# Holding a Greasy, Charged Surface on a Capsid Protein

How can a small protein grip a surface that is oily in some places and charged in others? This site offers methionines, leucines and aromatic rings, with acidic and basic side chains scattered among them. A binder must cover the greasy parts without setting like charges against each other or leaving a charge unpaired. The target is a capsid protein from Lactobacillales, perhaps one domain of it, and the binder is a 68-residue miniprotein. Every structure and outcome here is a prediction model's opinion of the interface, not a laboratory measurement.

Target sequence: MVKIKVDIANIERKLSAGNLKRARVIMMNQMLMDMQPFVPNDMGTLQQTGTIGVDRKSLHWVTPYAKPMYYGMIKNLHGVYFIKNWTTPGTGPYWDLRAKGLFMSDWEKVFLRGLGL

Starting binder: MTEEERRRLKEEIQEAKKRLARKVVESLFFVVPPDGSSRSYITVNQEDTDEEIIEIIKELLELLKEEE

Structure prediction before any mutation:
């Protein structure tokens, strides 16, 4: 009886709002690391290119011209111009989707381990 | 509980864990600066799954309590 009550309290703690928030942040940090090889290195240097938003539901990239790099195109008053030359090999548009195609299952596991599940 | 019931319960727990983790990953979205200025942000790949996540958490909690 005492062991069962302790086990139930542990389960409730693992699924608590606080632990879910913690595990989400752990997973999001891994996502940032896994995305780095695909994120363009604007001006040839890696900056702090990705951060976790204050809402703990978003990932932010603060790079010059990040929107055109993410979509692989520049839209201006003269038309649409596709970006063909990427400074760092392996980097390019849609870095979140490219990483997701390789690491989705790993991110799920990181999250569950962060919960203690 | 029977051995078959125990096996089915474990399968339900694993399925609920996978659904939870997948919905959490899918609930994230990305913010990048808009064009032209590179100084402001847009949201990309956003899904609103908060209600689904809460329901899966409730299901998983009950399943884990039943396993004990």
């Amino acid at each position: 009886m005492v062991k069962i009550k302790v086990d139930i309290a542990n389960i409730e703690r693992k699924l608590s709002a606080g632990n879910l928030k913690r595990a989400r942040v752990i997973m999001m940090n891994q996502m940032l690391m896994d995305m780095q090889p695909f994120v363009p290195n604007d001006m040839g240097t890696l900056q702090q290119t990705g951060t976790i938003g204050v809402d703990r539901k978003s990932l932010h990239w603060v790079t010059p011209y990040a929107k055109p790099m993410y979509y692989g195109m520049i839209k201006n008053l003269h038309g649409v111009y596709f970006i063909k030359n990427w400074t760092t090999p392996g980097t390019g548009p849609y870095w979140d989707l490219r990483a997701k195609g390789l690491f989705m299952s790993d991110w799920e596991k990181v999250f569950l381990r962060g919960l203690g599940l | 509980m029977t051995e078959e019931e125990r096996r089915r319960l474990k399968e339900e727990i694993q399925e609920a864990k996978k659904r939870l983790a997948r919905k959490v990953v899918e609930s994230l979205f990305f913010v990048v600066p808009p064009d032209g200025s590179s100084r402001s942000y847009i949201t990309v790949n956003q899904e609103d799954t908060d209600e689904e996540i809460i329901e899966i958490i409730k299901e998983l909690l009950e399943l884990l309590k039943e396993e004990e």

The binder has two helices joined by a two-stranded hairpin. Helix 1 lies near the target's M104, E108 and L112, the hairpin runs beside target strand residues 58 to 61, and helix 2 covers the target's I11 and L15. Each variant below is compared with the parent, the running best design.

## The hairpin strands and their loop

Problem: What happens when the hairpin changes at four places, L to M at position 28, V to E at position 32, R to N at position 39 and S to A at position 40? In the parent, L28 touches the target's M27, M28, M31 and K57, and V32 rests on K67. R39 and S40 have no steady contact.

Solution: The variant is predicted to boost binding and becomes the new parent. E32 now forms a salt bridge with the target's K67 and a hydrogen bond to Y71. A40 pairs backbone to backbone with W61, N39 touches V62, and M28 keeps only M31. The whole pose shifts, so credit cannot be divided, but an acid facing a lysine is a plausible contributor.

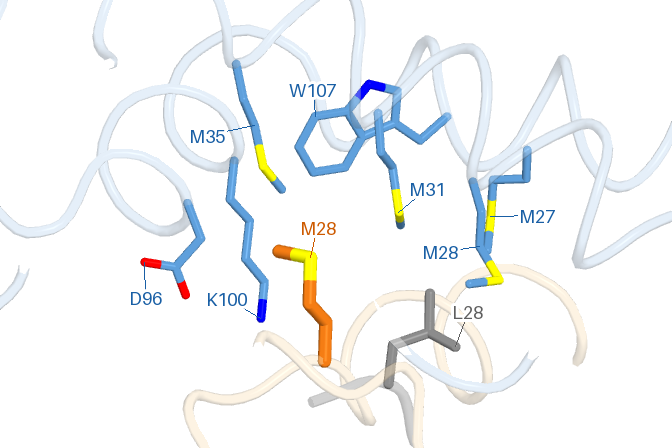
Close-up of L to M at position 28, with the old side chain gray, the new one orange and the target's M27, M28, M31, M35, D96, K100 and W107 blue. Only one of the repeated predictions is pictured each time, with dashes for its possible hydrogen bonds; some don't hold up in repeat predictions, and the text doesn't count them.

## Helix 1, strand 2 and helix 2

Problem: How does the interface respond to V to A at position 24, I to L at position 42 and L to S at position 60? V24 touches the target's M27 and F111. I42 pairs its backbone with L59 and lies against W61, Y70 and D96, while L60 covers L15.

Solution: This variant is predicted to be very harmful, and the parent stays. A24 keeps both its contacts and L42 adds M35, but S60 touches nothing steadily. Nearby, L61 loses E12 and L15, and L64 loses I11. A small polar serine probably suits this greasy patch poorly, though the three substitutions are not separated here.

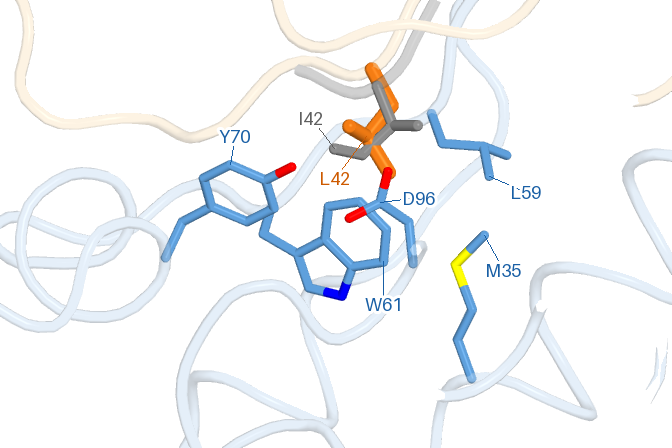
Close-up of I to L at position 42, with the target's M35, L59, W61, Y70 and D96.

Problem: What does position 60 do when it changes alone, from L to P? The parent's L60 rests on the target's L15.

Solution: The substitution is expected to reduce affinity, so the parent is kept. P60 has no steady contact, and although I57 moves onto L15, L61 loses E12 and E32 loses Y71. The missing greasy contact is a likely reason, and it is shared with the serine variant. Proline also tends to disrupt helices, so the two effects cannot be told apart.

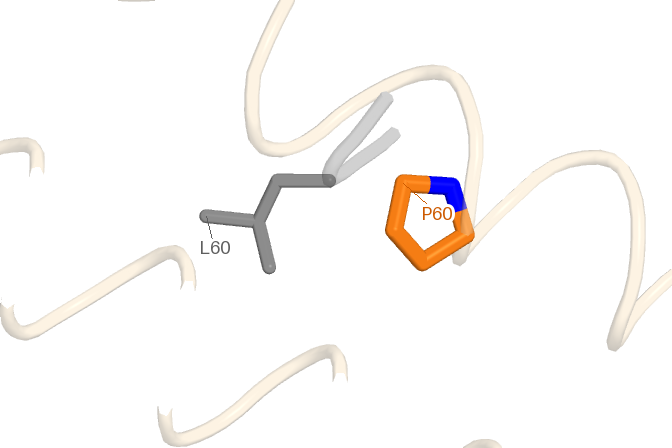
Close-up of L to P at position 60, with the old binder laid onto the new pose.

## Strand 2 beside the methionines

Problem: What does a bigger, aromatic side chain do at position 44, V to F? V44 touches the target's R24, and its backbone pairs with that of K57.

Solution: The substitution is expected to enhance affinity, and the variant becomes the parent. F44 keeps the backbone pairing and R24, and it also reaches M27, M28 and M31. Close by, Q46 gains a hydrogen bond to R24 and E47 a salt bridge with it. The likely reason is size: phenylalanine covers more of the methionine surface than valine can.

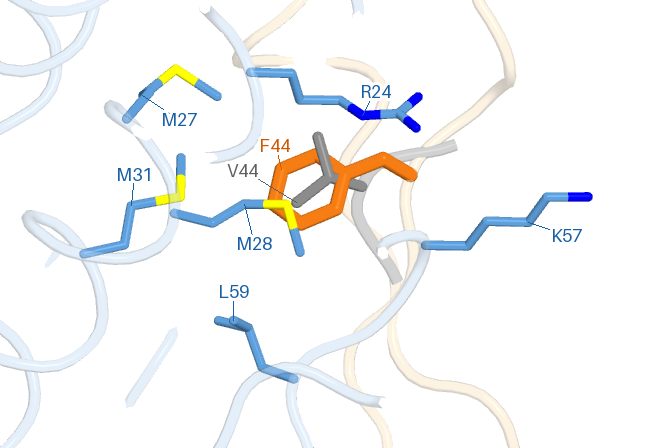
Close-up of V to F at position 44, with the target's R24, M27, M28, M31, K57 and L59.

## Helix 1 and the two charged ends

Problem: What follows from V to I at position 25, E to L at position 47 and E to Q at position 68? V25 touches the target's M104, W107 and E108. E47 contacts L20 and forms a salt bridge with R24. E68 touches I11 and D7, but sits close to D7 with the same negative charge.

Solution: Together these are predicted to be helpful, and the variant is the new parent. I25 adds M27 and M31. L47 gives up the salt bridge but touches L20, K21 and R24, and Q68 keeps its contacts without the like charge. E26 also gains a salt bridge with K100. Added greasy contact and less repulsion may both contribute, in shares that remain unknown.

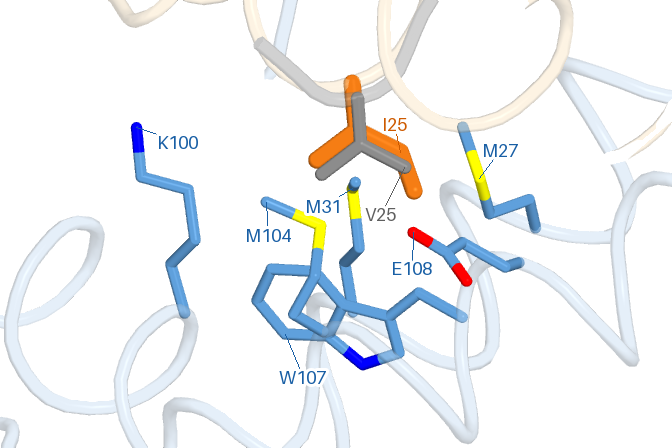
Close-up of V to I at position 25, with the target's M27, M31, K100, M104, W107 and E108.

## Hairpin and helix 2 together

Problem: Can the hairpin take F to Y at position 30 and A to N at position 40 while helix 2 takes L to F at position 61 and L to I at position 64? F30 lies on the target's Y70 and Y71. A40 touches W61 and A66 and pairs its backbone with W61. L61 covers I11, E12 and L15, and L64 covers I11.

Solution: The combination is predicted to diminish binding sharply, and the parent stands. F61 keeps its contacts and adds I8, and I64 holds I11. Y30, however, loses both tyrosines, and N40 pairs with T63 instead of W61 as the pose shifts. The trouble therefore probably lies in the hairpin, where both substitutions add polarity.

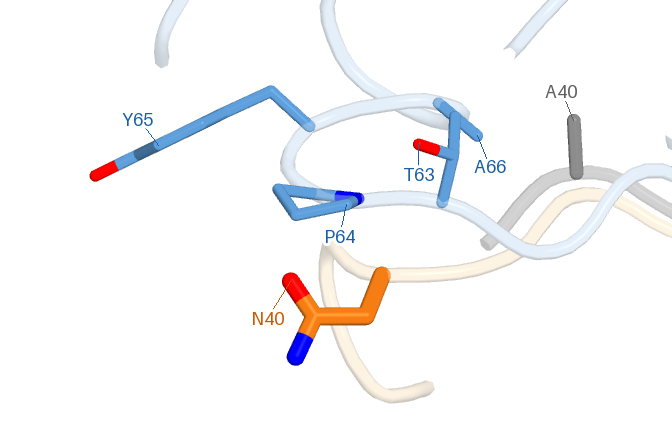
Close-up of A to N at position 40, with the old binder laid onto the new pose and the target's T63, P64, Y65 and A66.

Problem: Does the end of helix 2 need its polar side chain? The substitution is Q to A at position 68, where Q68 touches the target's D7 and I11.

Solution: It is predicted to be harmless, neither gain nor loss, and the parent is unchanged. A68 makes only loose contact with the same two residues. Presumably the glutamine's extra reach adds little at this edge.

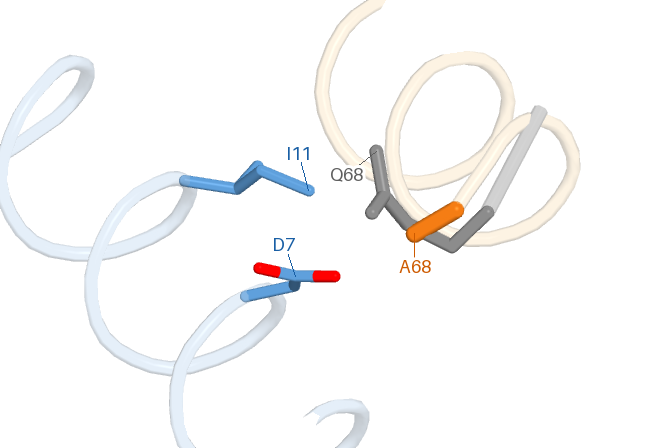
Close-up of Q to A at position 68, with the target's D7 and I11.

Problem: Can a larger, aromatic residue cover the target's I11? The substitution is L to Y at position 64, where L64 already touches I11.

Solution: Predicted binding hardly moves, and the parent remains. Y64 holds I11, and Q68 now reaches I4 and I8, but K65 loses its salt bridge with E12 and L20 loses F111. These gains and losses may roughly cancel.

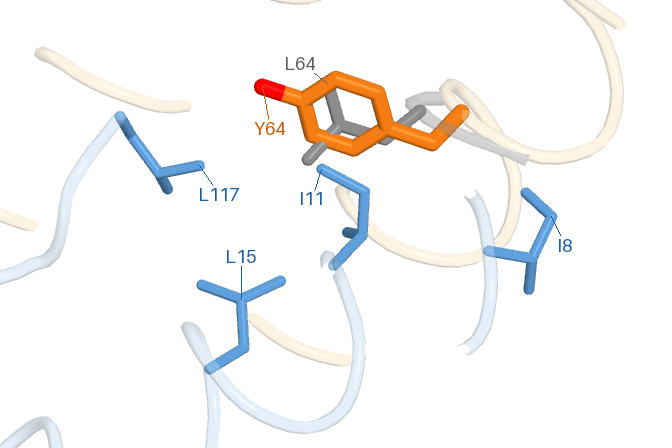
Close-up of L to Y at position 64, with the target's I8, I11, L15 and L117.

## Across the hairpin and helix 1

Problem: What do M to I at position 28, S to Y at position 38 and T to K at position 43 do to the hairpin? M28 touches the target's M31 and M35. S38 pairs its backbone with A66 and K67. T43 contacts S58, and its side chain hydrogen-bonds to the backbone of K57.

Solution: This variant is expected to hurt, so it is set aside. Y38 gains P64, Y65 and P68 and keeps its backbone pairing. Against that, I28 has only loose contact with M31 and D96, K43 loses the hydrogen bond, and E26 loses its salt bridge with K100. The new tyrosine contacts apparently do not repay these losses, but no single substitution can be blamed.

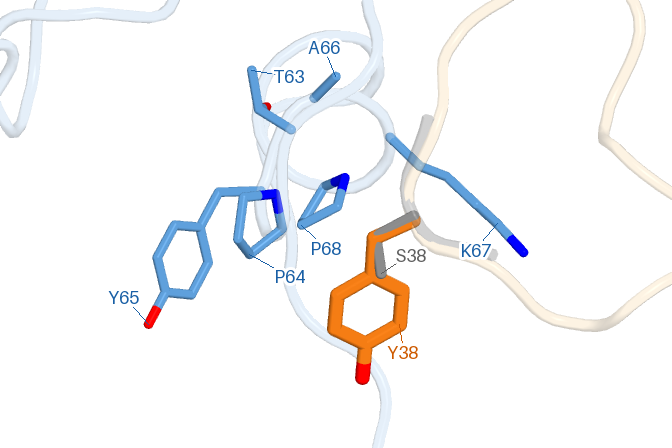
Close-up of S to Y at position 38, with the target's T63, P64, Y65, A66, K67 and P68.

Problem: How do A to E at position 21, F to L at position 30 and F to M at position 44 behave together? A21 touches the target's E108 and L112, F30 lies on Y70 and Y71, and F44 covers R24, M28 and M31.

Solution: A large loss of affinity is predicted, and the parent stays. L30 keeps both tyrosines, while M44 keeps M28, M31 and its backbone pairing but drops R24. E21 loses L112 and puts a negative charge close to E108. That repulsion is a reasonable suspect, though the loss of two aromatic rings could matter too.

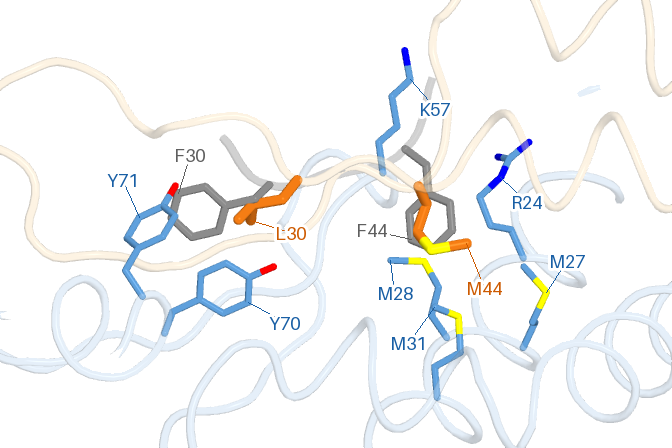
Close-up of F to M at position 44 and F to L at position 30, with the target's R24, M27, M28, M31, K57, Y70 and Y71.

## Helix 1, helix 2 and the loop

Problem: Can both helices change side chains at once, with L to M at position 20, R to Q at position 22 and L to Y at position 61? L20 touches the target's F111, R22 forms a salt bridge with E108, and L61 covers I11, E12 and L15.

Solution: The trio is predicted to be harmless, and the parent is retained. M20 spreads loosely over several residues, including F111 and L112. Q22 hydrogen-bonds to E108 and Y61 to E12, while K65 loses its salt bridge with E12. The new hydrogen bonds may make up for the lost charge pairs.

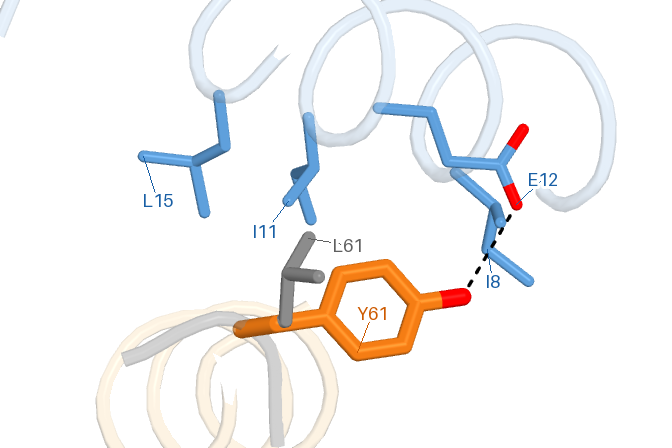
Close-up of L to Y at position 61, with the target's I8, I11, E12 and L15.

Problem: What if the loop's charge is reversed, E to R at position 32? E32 touches the target's K67 and Y71 and hydrogen-bonds to Y71.

Solution: No real change in affinity is predicted, and the parent holds. R32 only grazes Y71 and leaves K67, as might be expected of two positive charges. P33 takes up contact with K67, and F44 gains a further backbone hydrogen bond to K57, which may compensate.

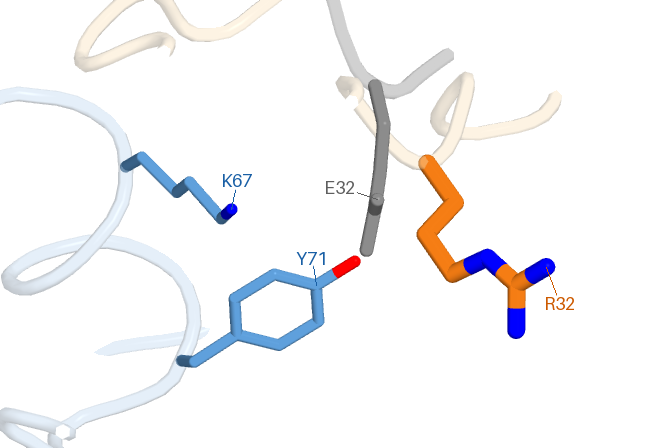
Close-up of E to R at position 32, with the target's K67 and Y71.

Problem: What does L to Y at position 61 do by itself? L61 touches the target's I11, E12 and L15.

Solution: On its own it is again predicted to be harmless, leaving the parent in place. Y61 keeps I11 and E12 and hydrogen-bonds to E12, but lets go of L15, which I57 picks up. K65 loses its salt bridge with E12. One polar link seems to replace another.

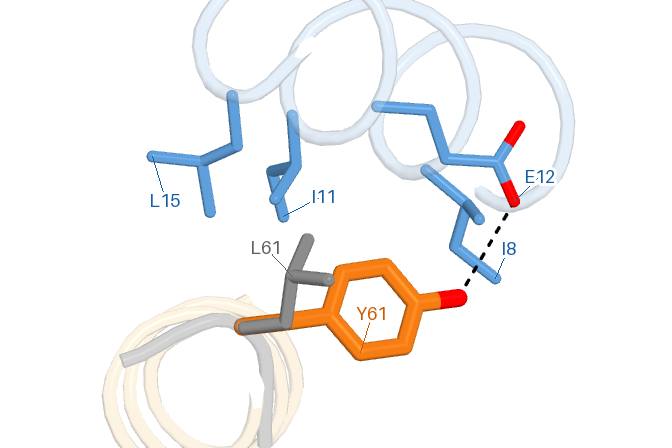
Close-up of L to Y at position 61 as a single substitution, with the target's I8, I11, E12 and L15.

## Outer loops and edges

Problem: How does the parent take S to D at position 38, I to L at position 42, L to V at position 47 and L to Y at position 64? S38 offers backbone pairing to the target's A66 and K67, and I42 pairs with L59 while touching W61 and D96. L47 covers L20, K21 and R24, and L64 covers I11.

Solution: Binding is predicted to stay level, and so does the parent. D38 adds a salt bridge with K67, L42 adds M35 and Y70, and Y64 holds I11, whereas V47 barely reaches R24. The new charge pair may offset the weaker contact at position 47.

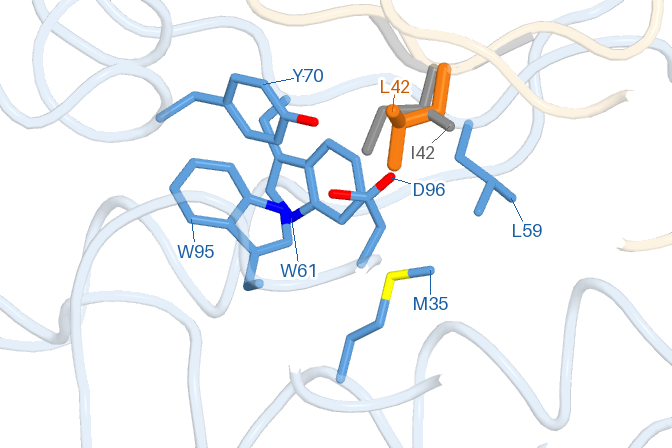
Close-up of I to L at position 42, with the target's M35, L59, W61, Y70, W95 and D96.

Problem: Does a greasy residue help at the rim of helix 1? The substitution is K to I at position 18, where K18 has only loose contact with the target's E108 and L112.

Solution: It is predicted to be neither helpful nor harmful, and the parent continues. I18 has the same loose contacts, so this position probably sits too far out to matter much.

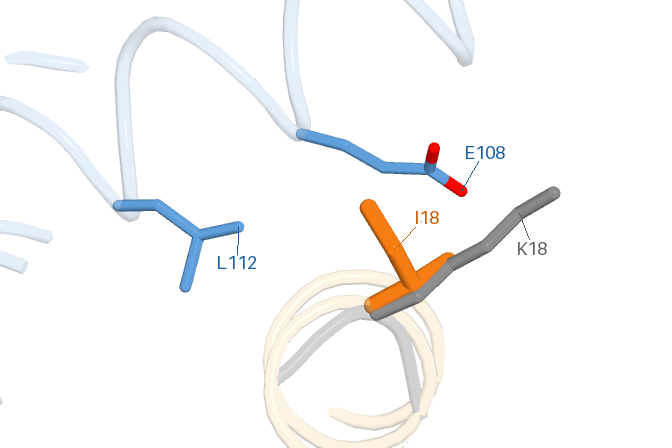
Close-up of K to I at position 18, with the target's E108 and L112.

Problem: What happens with R to Q at position 22, E to Y at position 26 and N to H at position 39? R22 and E26 form salt bridges with the target's E108 and K100, and N39 touches V62.

Solution: The variant is predicted to be strongly harmful, and the parent is kept. Q22 hydrogen-bonds to E108 and H39 stays on V62, but Y26 barely touches K100. Since R to Q at position 22 is also part of a harmless variant, the lost negative charge opposite K100 is the likelier cause, though this is not isolated.

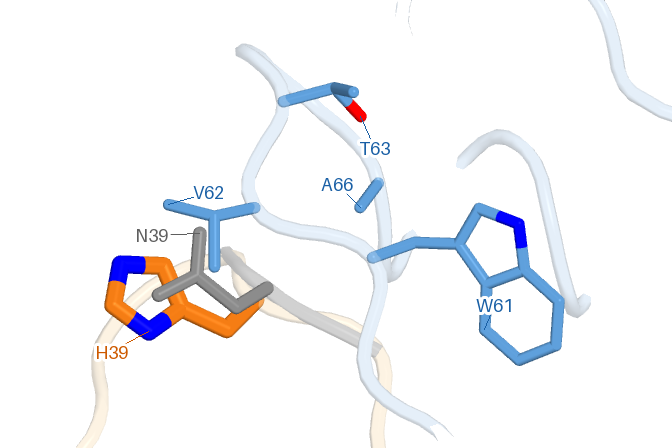
Close-up of N to H at position 39, with the target's W61, V62, T63 and A66.

## The whole interface

The best design overall is the parent set by the variant with substitutions at positions 25, 47 and 68, which also carries the earlier changes at 28, 32, 39, 40 and 44. It is predicted to bind far better than the starting design, and its modelled interface is confident.

Final binder: MTEEERRRLKEEIQEAKKRLARKVIESMFFVEPPDGSSNAYITFNQLDTDEEIIEIIKELLELLKEEQ

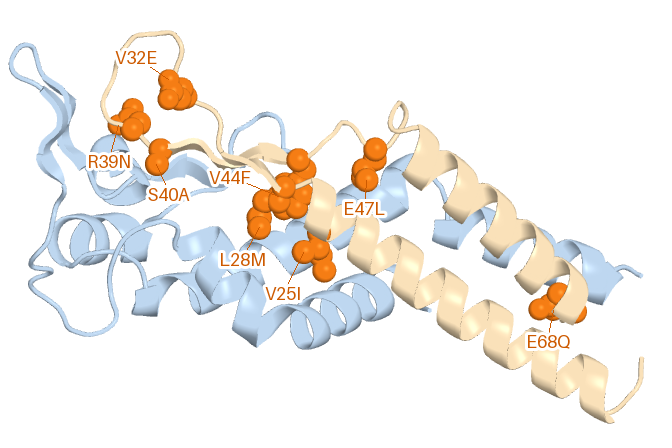
The whole final complex, with the target pale blue, the binder pale orange and the side chains that differ from the start shown as orange spheres.

## What this target wants from a binder

The predictions favor greasy side chains over the target's methionines. The clearest case is position 44, where phenylalanine improves on valine by itself. Isoleucine at 25 and methionine at 28 belong to the same patch, but their evidence comes from grouped substitutions. Position 60 favors leucine against L15: proline alone hurts, and serine appears in a strongly harmful group.

Phenylalanine at 30 looks worth keeping on Y70 and Y71, since both groups that replace it do much worse. A small alanine at 40 and threonine at 43 have similar, shared support. The hairpin's backbone pairing with residues 57 to 67 is best left undisturbed.

Charge should complement the target. Glutamate at 26 suits K100, and either arginine or glutamine can face E108 from position 22. An acid at 21, near E108, is best avoided, and so probably is one at 68, near D7.

Positions 18, 32, 61, 64 and 68 each tolerate a tested single substitution with no predicted change, which leaves room there to adjust other properties. A contact seen in a model is not always one that the predicted binding depends on.